How does a binder grip a surface made largely of long, flexible, charged side chains? This site on FAD synthase, the enzyme that converts FMN to FAD, poses that problem. A helix presents Arg57, Lys58, Met61 and Arg62, then gives way to a loop running from Gly64 to Glu67 and a strand carrying Arg68, Val69 and Val70. Charges, nonpolar patches and backbone groups all compete with water for a partner.

The target sequence is MKKVIAFGTFDHFHAGHESYLRQARELGEHLTVIIARDETVERLKGRRPDYSERERRKAVMRSGIAERVVLGQHGDKYAVLLKYKPDVIALGYDQFAFTIRLKKFLIDNGMDAKIVRLEPYKPEVHKTSIIRTQKLAGLEQAV

The starting binder, a nanobody, is DVQLVESGGGLVQPGGSLRLSCAASESLEDYPYMAWYRQGPGEQRELVAVIQFDGSTKYADSVKGRFTISRDNAKNMVYLLMSNLRPEDTAVYYCNRRRPRPWGQGTQVTVSS

Residues are numbered sequentially along each chain, without an antibody numbering scheme. Every structure and binding outcome here is computed, and none is measured.

## Trial 1: Asp30

Does replacing the binder's Asp30 with Gly raise, lower or preserve predicted binding? It lowers it. Asp30, in CDR1, forms a salt bridge with target Arg57, lies against Arg68 and Val70, and makes a backbone-to-backbone hydrogen bond with Val69. Glycine has no side chain to supply the charge or packing, and it may loosen the loop. The variant cannot be placed reliably on the target, so its contacts are unknown.

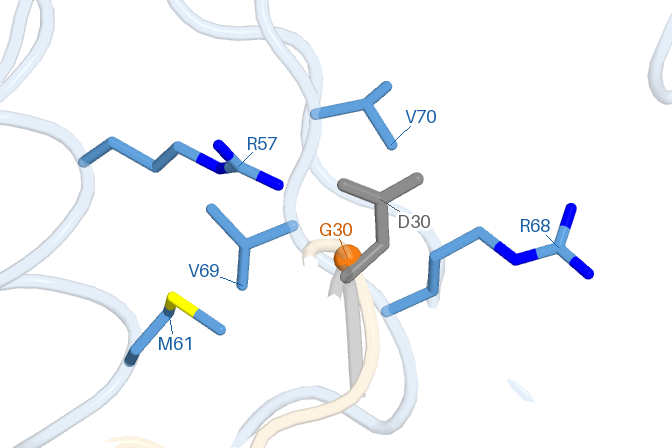
Asp30 to Gly near Arg57, Arg68, Val69 and Val70, with the old side chain gray, the new residue orange and the target's residues blue. The close-ups each come from a single predicted structure, whose polar contacts are dashed; only those that persist from model to model count as bonds in the text.

## Trial 2: Tyr31

Can the Tyr31 to Ala variant out-bind the best design so far, still the starting nanobody? No, it is predicted to fall short. This CDR1 tyrosine both rests against target Arg68 and hydrogen-bonds to it. An aromatic ring with a hydroxyl suits arginine's flat, polar tip, and alanine's methyl group probably replaces neither role. No dependable pose emerges.

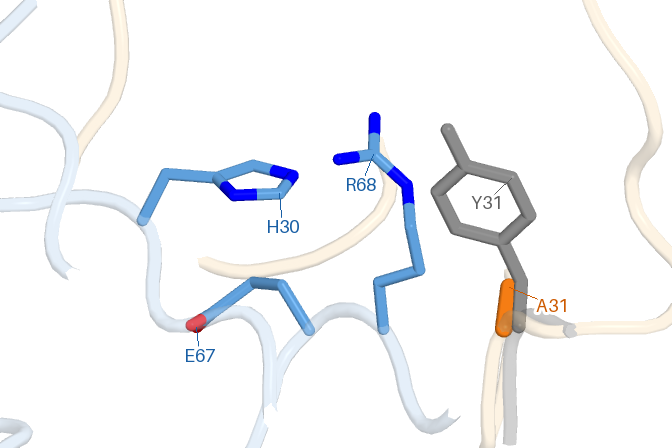
Tyr31 to Ala beside target His30, Glu67 and Arg68.

## Trial 3: Asp30

Does Asp30 to Tyr weaken the interaction? Yes, the modelled interaction weakens, and the binding mode becomes uncertain. Tyrosine offers more packing surface than aspartate but no negative charge for target Arg57. Its ring may also be awkward beside the backbone pairing with target Val69.

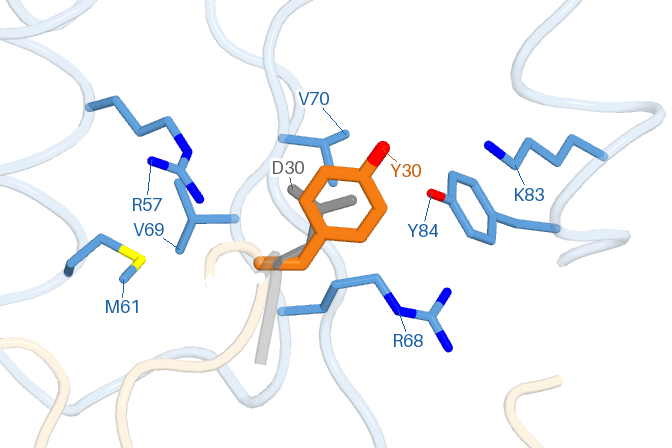
Asp30 to Tyr among target Arg57, Arg68, Val70 and Tyr84.

## Trial 4: Phe53, Arg97 and Arg99

Is the binder improved by Phe53 to Val, Arg97 to Ala and Arg99 to Ile together? It appears not; predicted binding worsens sharply. Phe53, in CDR2, covers target Lys58, Met61 and Arg62. In CDR3, Arg97 only grazes target Met1 and His30, while Arg99 forms a salt bridge with Glu67 and lies against Arg25, a like charge. The variant gives up a ring and two charges and has no trustworthy pose. This trial alone cannot apportion the loss.

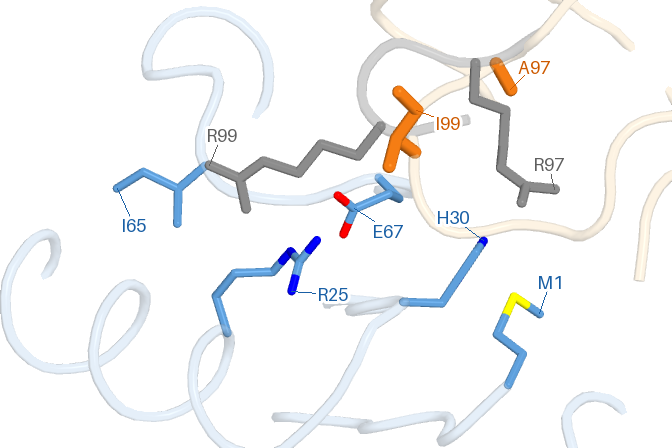
Arg97 to Ala and Arg99 to Ile, overlaid on the earlier pose near target Met1, Arg25, His30 and Glu67.

## Trial 5: Asp30, Tyr31 and Arg98

Would Asp30 to Glu, Tyr31 to Asn and Arg98 to Ser be a step backward? Yes, computed binding is far worse, with no settled pose. Glutamate keeps the charge that meets target Arg57 but holds it one carbon farther out. Asparagine lacks the ring that meets target Arg68, and serine may be too short to copy the hydrogen bond from CDR3's Arg98 to the backbone of target Gly64. Any of the three could contribute.

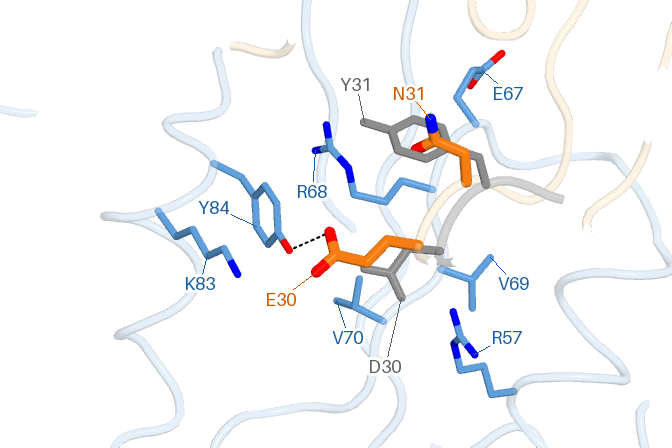
Asp30 to Glu and Tyr31 to Asn near target Arg57, Glu67, Arg68 and Val70.

## Trial 6: Phe53

Would the Phe53 to Ser variant bind better or worse than the best design so far? Far worse, by prediction. Phenylalanine lies across target Met61 and the neighboring Lys58 and Arg62, whose hydrocarbon stems offer nonpolar surface despite their charged tips. Small, polar serine probably cannot cover that patch, although its placement is too uncertain to confirm this.

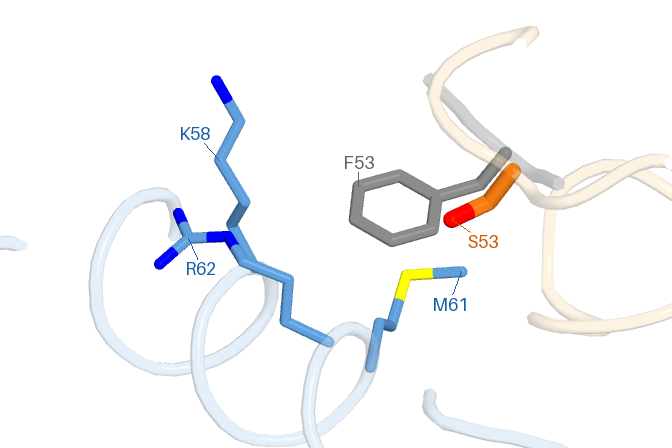
Phe53 to Ser facing target Lys58, Met61 and Arg62.

## Trial 7: Asp30

Does Asp30 to Leu raise, lower or preserve modelled binding? It lowers it greatly, and no clear pose is found. Leucine branches much as aspartate does, but it cannot form the salt bridge to target Arg57. Nonpolar surface near target Val70 seems a poor exchange for the carboxylate.

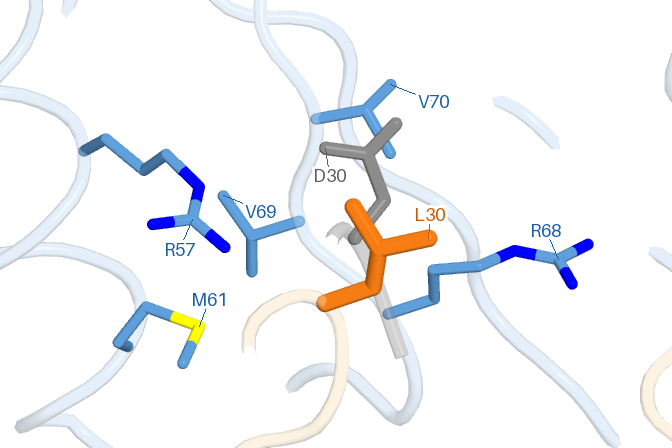
Asp30 to Leu near target Arg57, Met61, Arg68 and Val70.

## Trial 8: Arg99

Can the Arg99 to Tyr variant out-bind the best design so far? No, the prediction is roughly a tie, so Arg99 stays. Tyrosine keeps the packing against target Arg25 and Glu67. It loses the salt bridge to Glu67 but also removes the like charge beside Arg25. These effects may cancel, or packing may simply matter more here than charge.

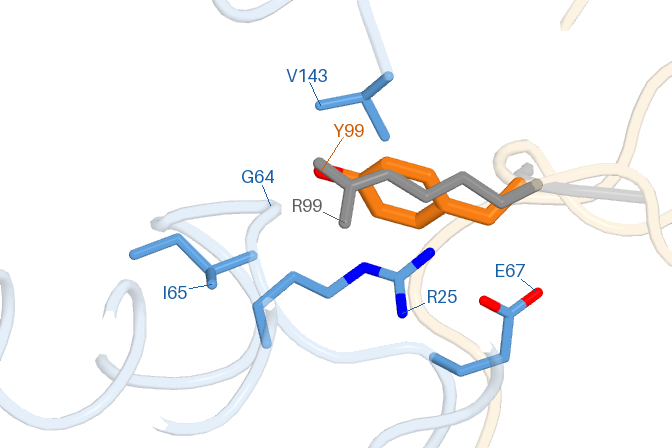
Arg99 to Tyr beside target Arg25 and Glu67.

## Trial 9: Phe53

Does Phe53 to Val, on its own, weaken the interaction? Yes, the predicted interaction is much weaker, and the pose is unresolved. Valine is nonpolar but short, so, like serine, it probably cannot span target Lys58, Met61 and Arg62. This replacement alone could account for the loss in trial 4.

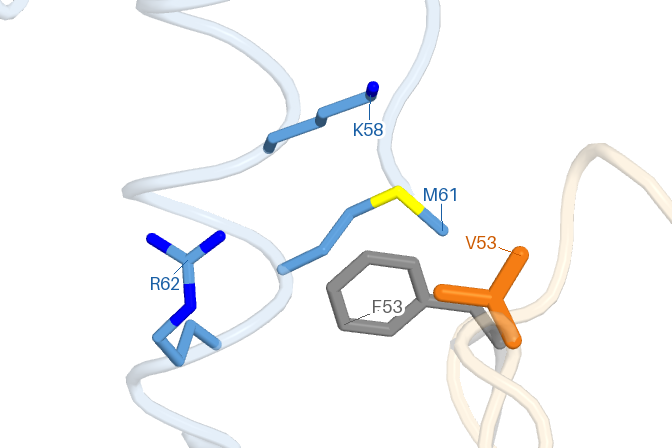
Phe53 to Val, overlaid on the earlier pose beside target Lys58, Met61 and Arg62.

## Trial 10: Asp30

Is the binder improved by Asp30 to Gln? It appears not; expected binding drops steeply, with no reliable placement. Glutamine can hydrogen-bond, but it is neutral and longer than aspartate. Taken together, the variants here suggest that a short, negative side chain best reaches target Arg57 while the backbone pairs with Val69.

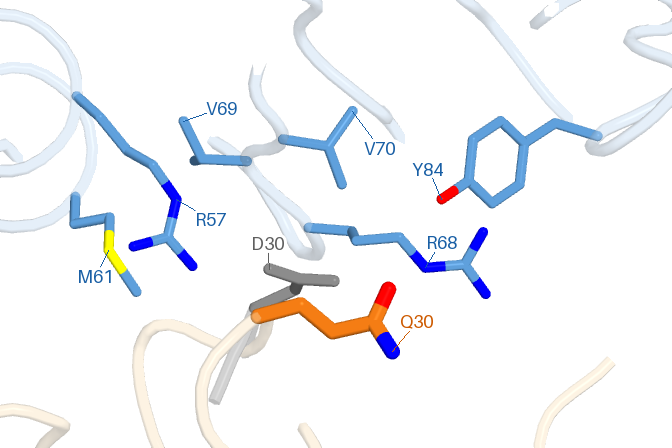
Asp30 to Gln, overlaid on the earlier pose near target Arg57, Arg68, Val69 and Val70.

## Trial 11: Arg98

Would Arg98 to Asn be a step backward? No, in the prediction it is more like standing still, and the starting design remains the best so far. The hydrogen bond to the backbone of target Gly64 disappears, and asparagine rests against target Glu67 instead. Arg98's bond therefore seems dispensable, or at least easily offset.

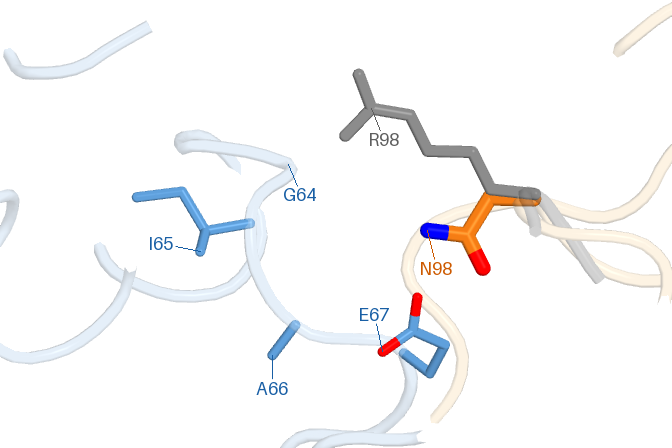
Arg98 to Asn beside the target loop from Gly64 to Glu67.

## Trial 12: Tyr33, Gln52 and Arg98

Would a variant with Tyr33 to Arg, Gln52 to Phe and Arg98 to Gly bind better or worse? It is predicted to bind better, and all three replacements are carried forward. In CDR1, Tyr33 merely lies against target Gly64, whereas Arg33 hydrogen-bonds to its backbone. Gly98 gives up the bond that Arg98 made to that residue and has no lasting target contact. Neither Gln52 nor Phe52, in CDR2, touches the target consistently.

The role of bonding to Gly64 thus passes from CDR3 to CDR1. Arginine's hydrogen-bond donors suit exposed backbone carbonyls, but no single replacement can be credited with the gain.

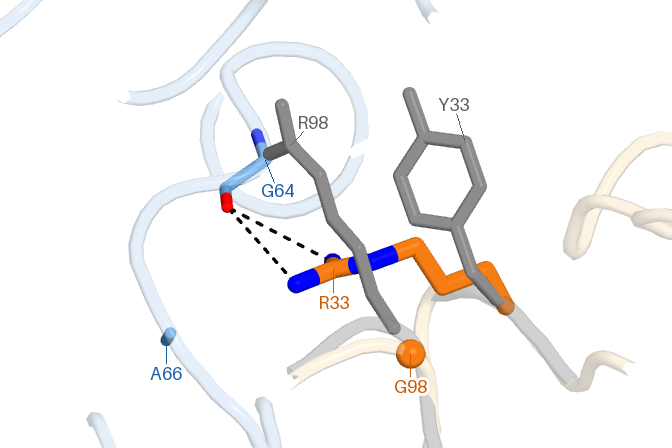
Tyr33 to Arg and Arg98 to Gly near target Gly64 and Ala66, with the old binder overlaid on the new pose.

## Trial 13: Pro32

Does Pro32 to Val raise, lower or preserve computed binding? It raises it greatly, and Val32 joins the best design so far. Pro32, in CDR1, contacts target Met61. Valine keeps that contact, adds packing against Ala66 and Glu67, and forms a backbone-to-backbone hydrogen bond with Glu67. Proline lacks a backbone NH, while valine has one and favors extended conformations, which plausibly helps CDR1 lie along the target's chain.

Elsewhere, binder Arg97 gains contact with target His30. Two hydrogen bonds are lost, from binder Asp1 to target His30 and from binder Arg99 to the backbone of target Gly64, but the gains apparently outweigh them.

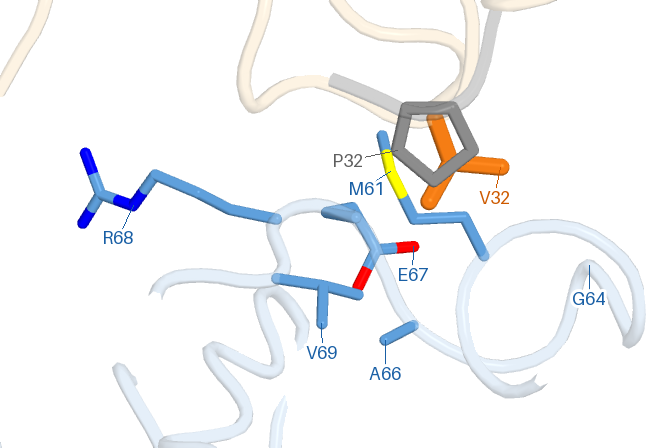
Pro32 to Val against target Met61, Ala66 and Glu67.

## Trial 14: Arg97

Can the Arg97 to Leu variant out-bind the best design so far? Yes, the prediction says it can, and Leu97 is kept. Arg97 rests against target Met1 and His30, while leucine only brushes His30 and Glu67, so the local contacts do not explain the gain. A salt bridge also appears between the binder's framework Asp1 and target Lys3, and it may contribute.

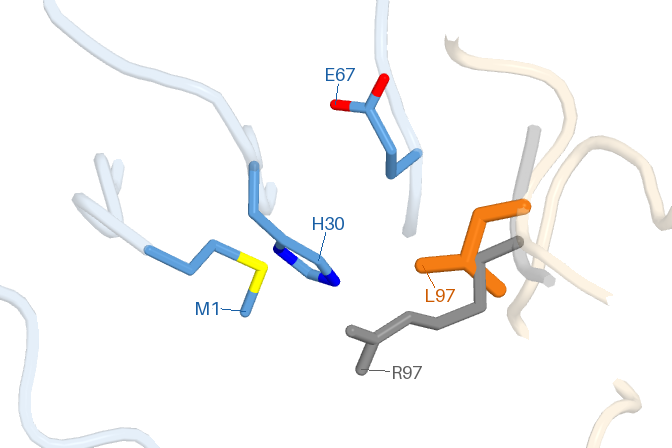
Arg97 to Leu near target Met1, His30 and Glu67.

## Trial 15: Arg33

Does Arg33 to Trp weaken the interaction? Yes, the modelled interaction weakens severely, so Arg33 stays. By now the arginine hydrogen-bonds to the backbone of both target Gly64 and Ala66. Tryptophan makes neither bond and instead contacts target Leu139 in a shifted pose, while binder Val32 loses its packing on target Ala66. This loop seems to suit a flexible donor better than a bulky, rigid ring.

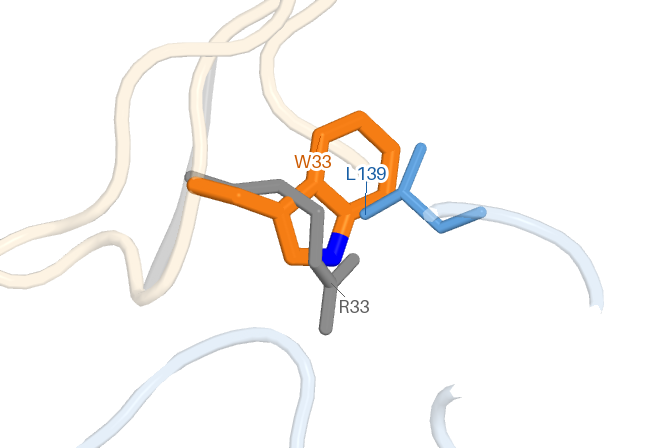
Arg33 to Trp near target Leu139, with the old binder overlaid on the new pose.

## What this target wants

The best design overall comes from trial 14 and carries Val32, Arg33, Phe52, Leu97 and Gly98. It is predicted to bind far better than the starting nanobody, and its interface is modelled with confidence.

Its sequence is DVQLVESGGGLVQPGGSLRLSCAASESLEDYVRMAWYRQGPGEQRELVAVIFFDGSTKYADSVKGRFTISRDNAKNMVYLLMSNLRPEDTAVYYCNLGRPRPWGQGTQVTVSS

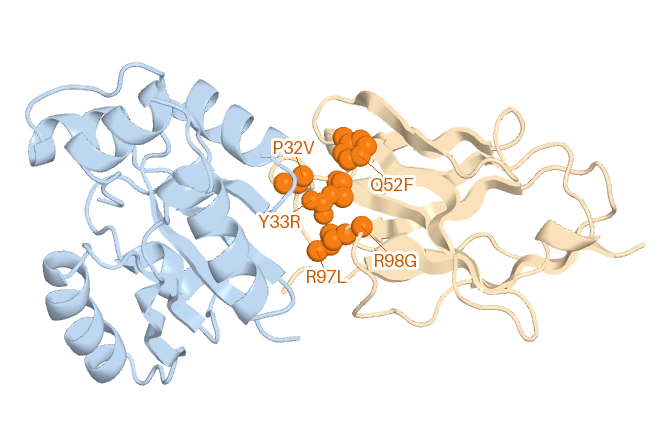
The final complex, with the target pale blue, the binder pale orange and the side chains that differ from the start as orange spheres.

The predictions favor an interface carried by CDR1 and one CDR2 ring. On the binder, they favor short, acidic Asp30 for target Arg57 and aromatic Tyr31 for target Arg68. Position 32 does best with valine, which packs against target Met61 and Ala66 and pairs its backbone with Glu67. Position 33 suits a long donor such as arginine for the target's Gly64 and Ala66 backbone, and position 53 a broad ring over target Lys58, Met61 and Arg62.

CDR3 appears more tolerant: binder position 97 does better with leucine than arginine, 98 accepts asparagine, and 99 does about equally well with arginine or tyrosine. The predictions argue against neutral residues at binder position 30, small side chains at 31 or 53, proline at 32 and tryptophan at 33.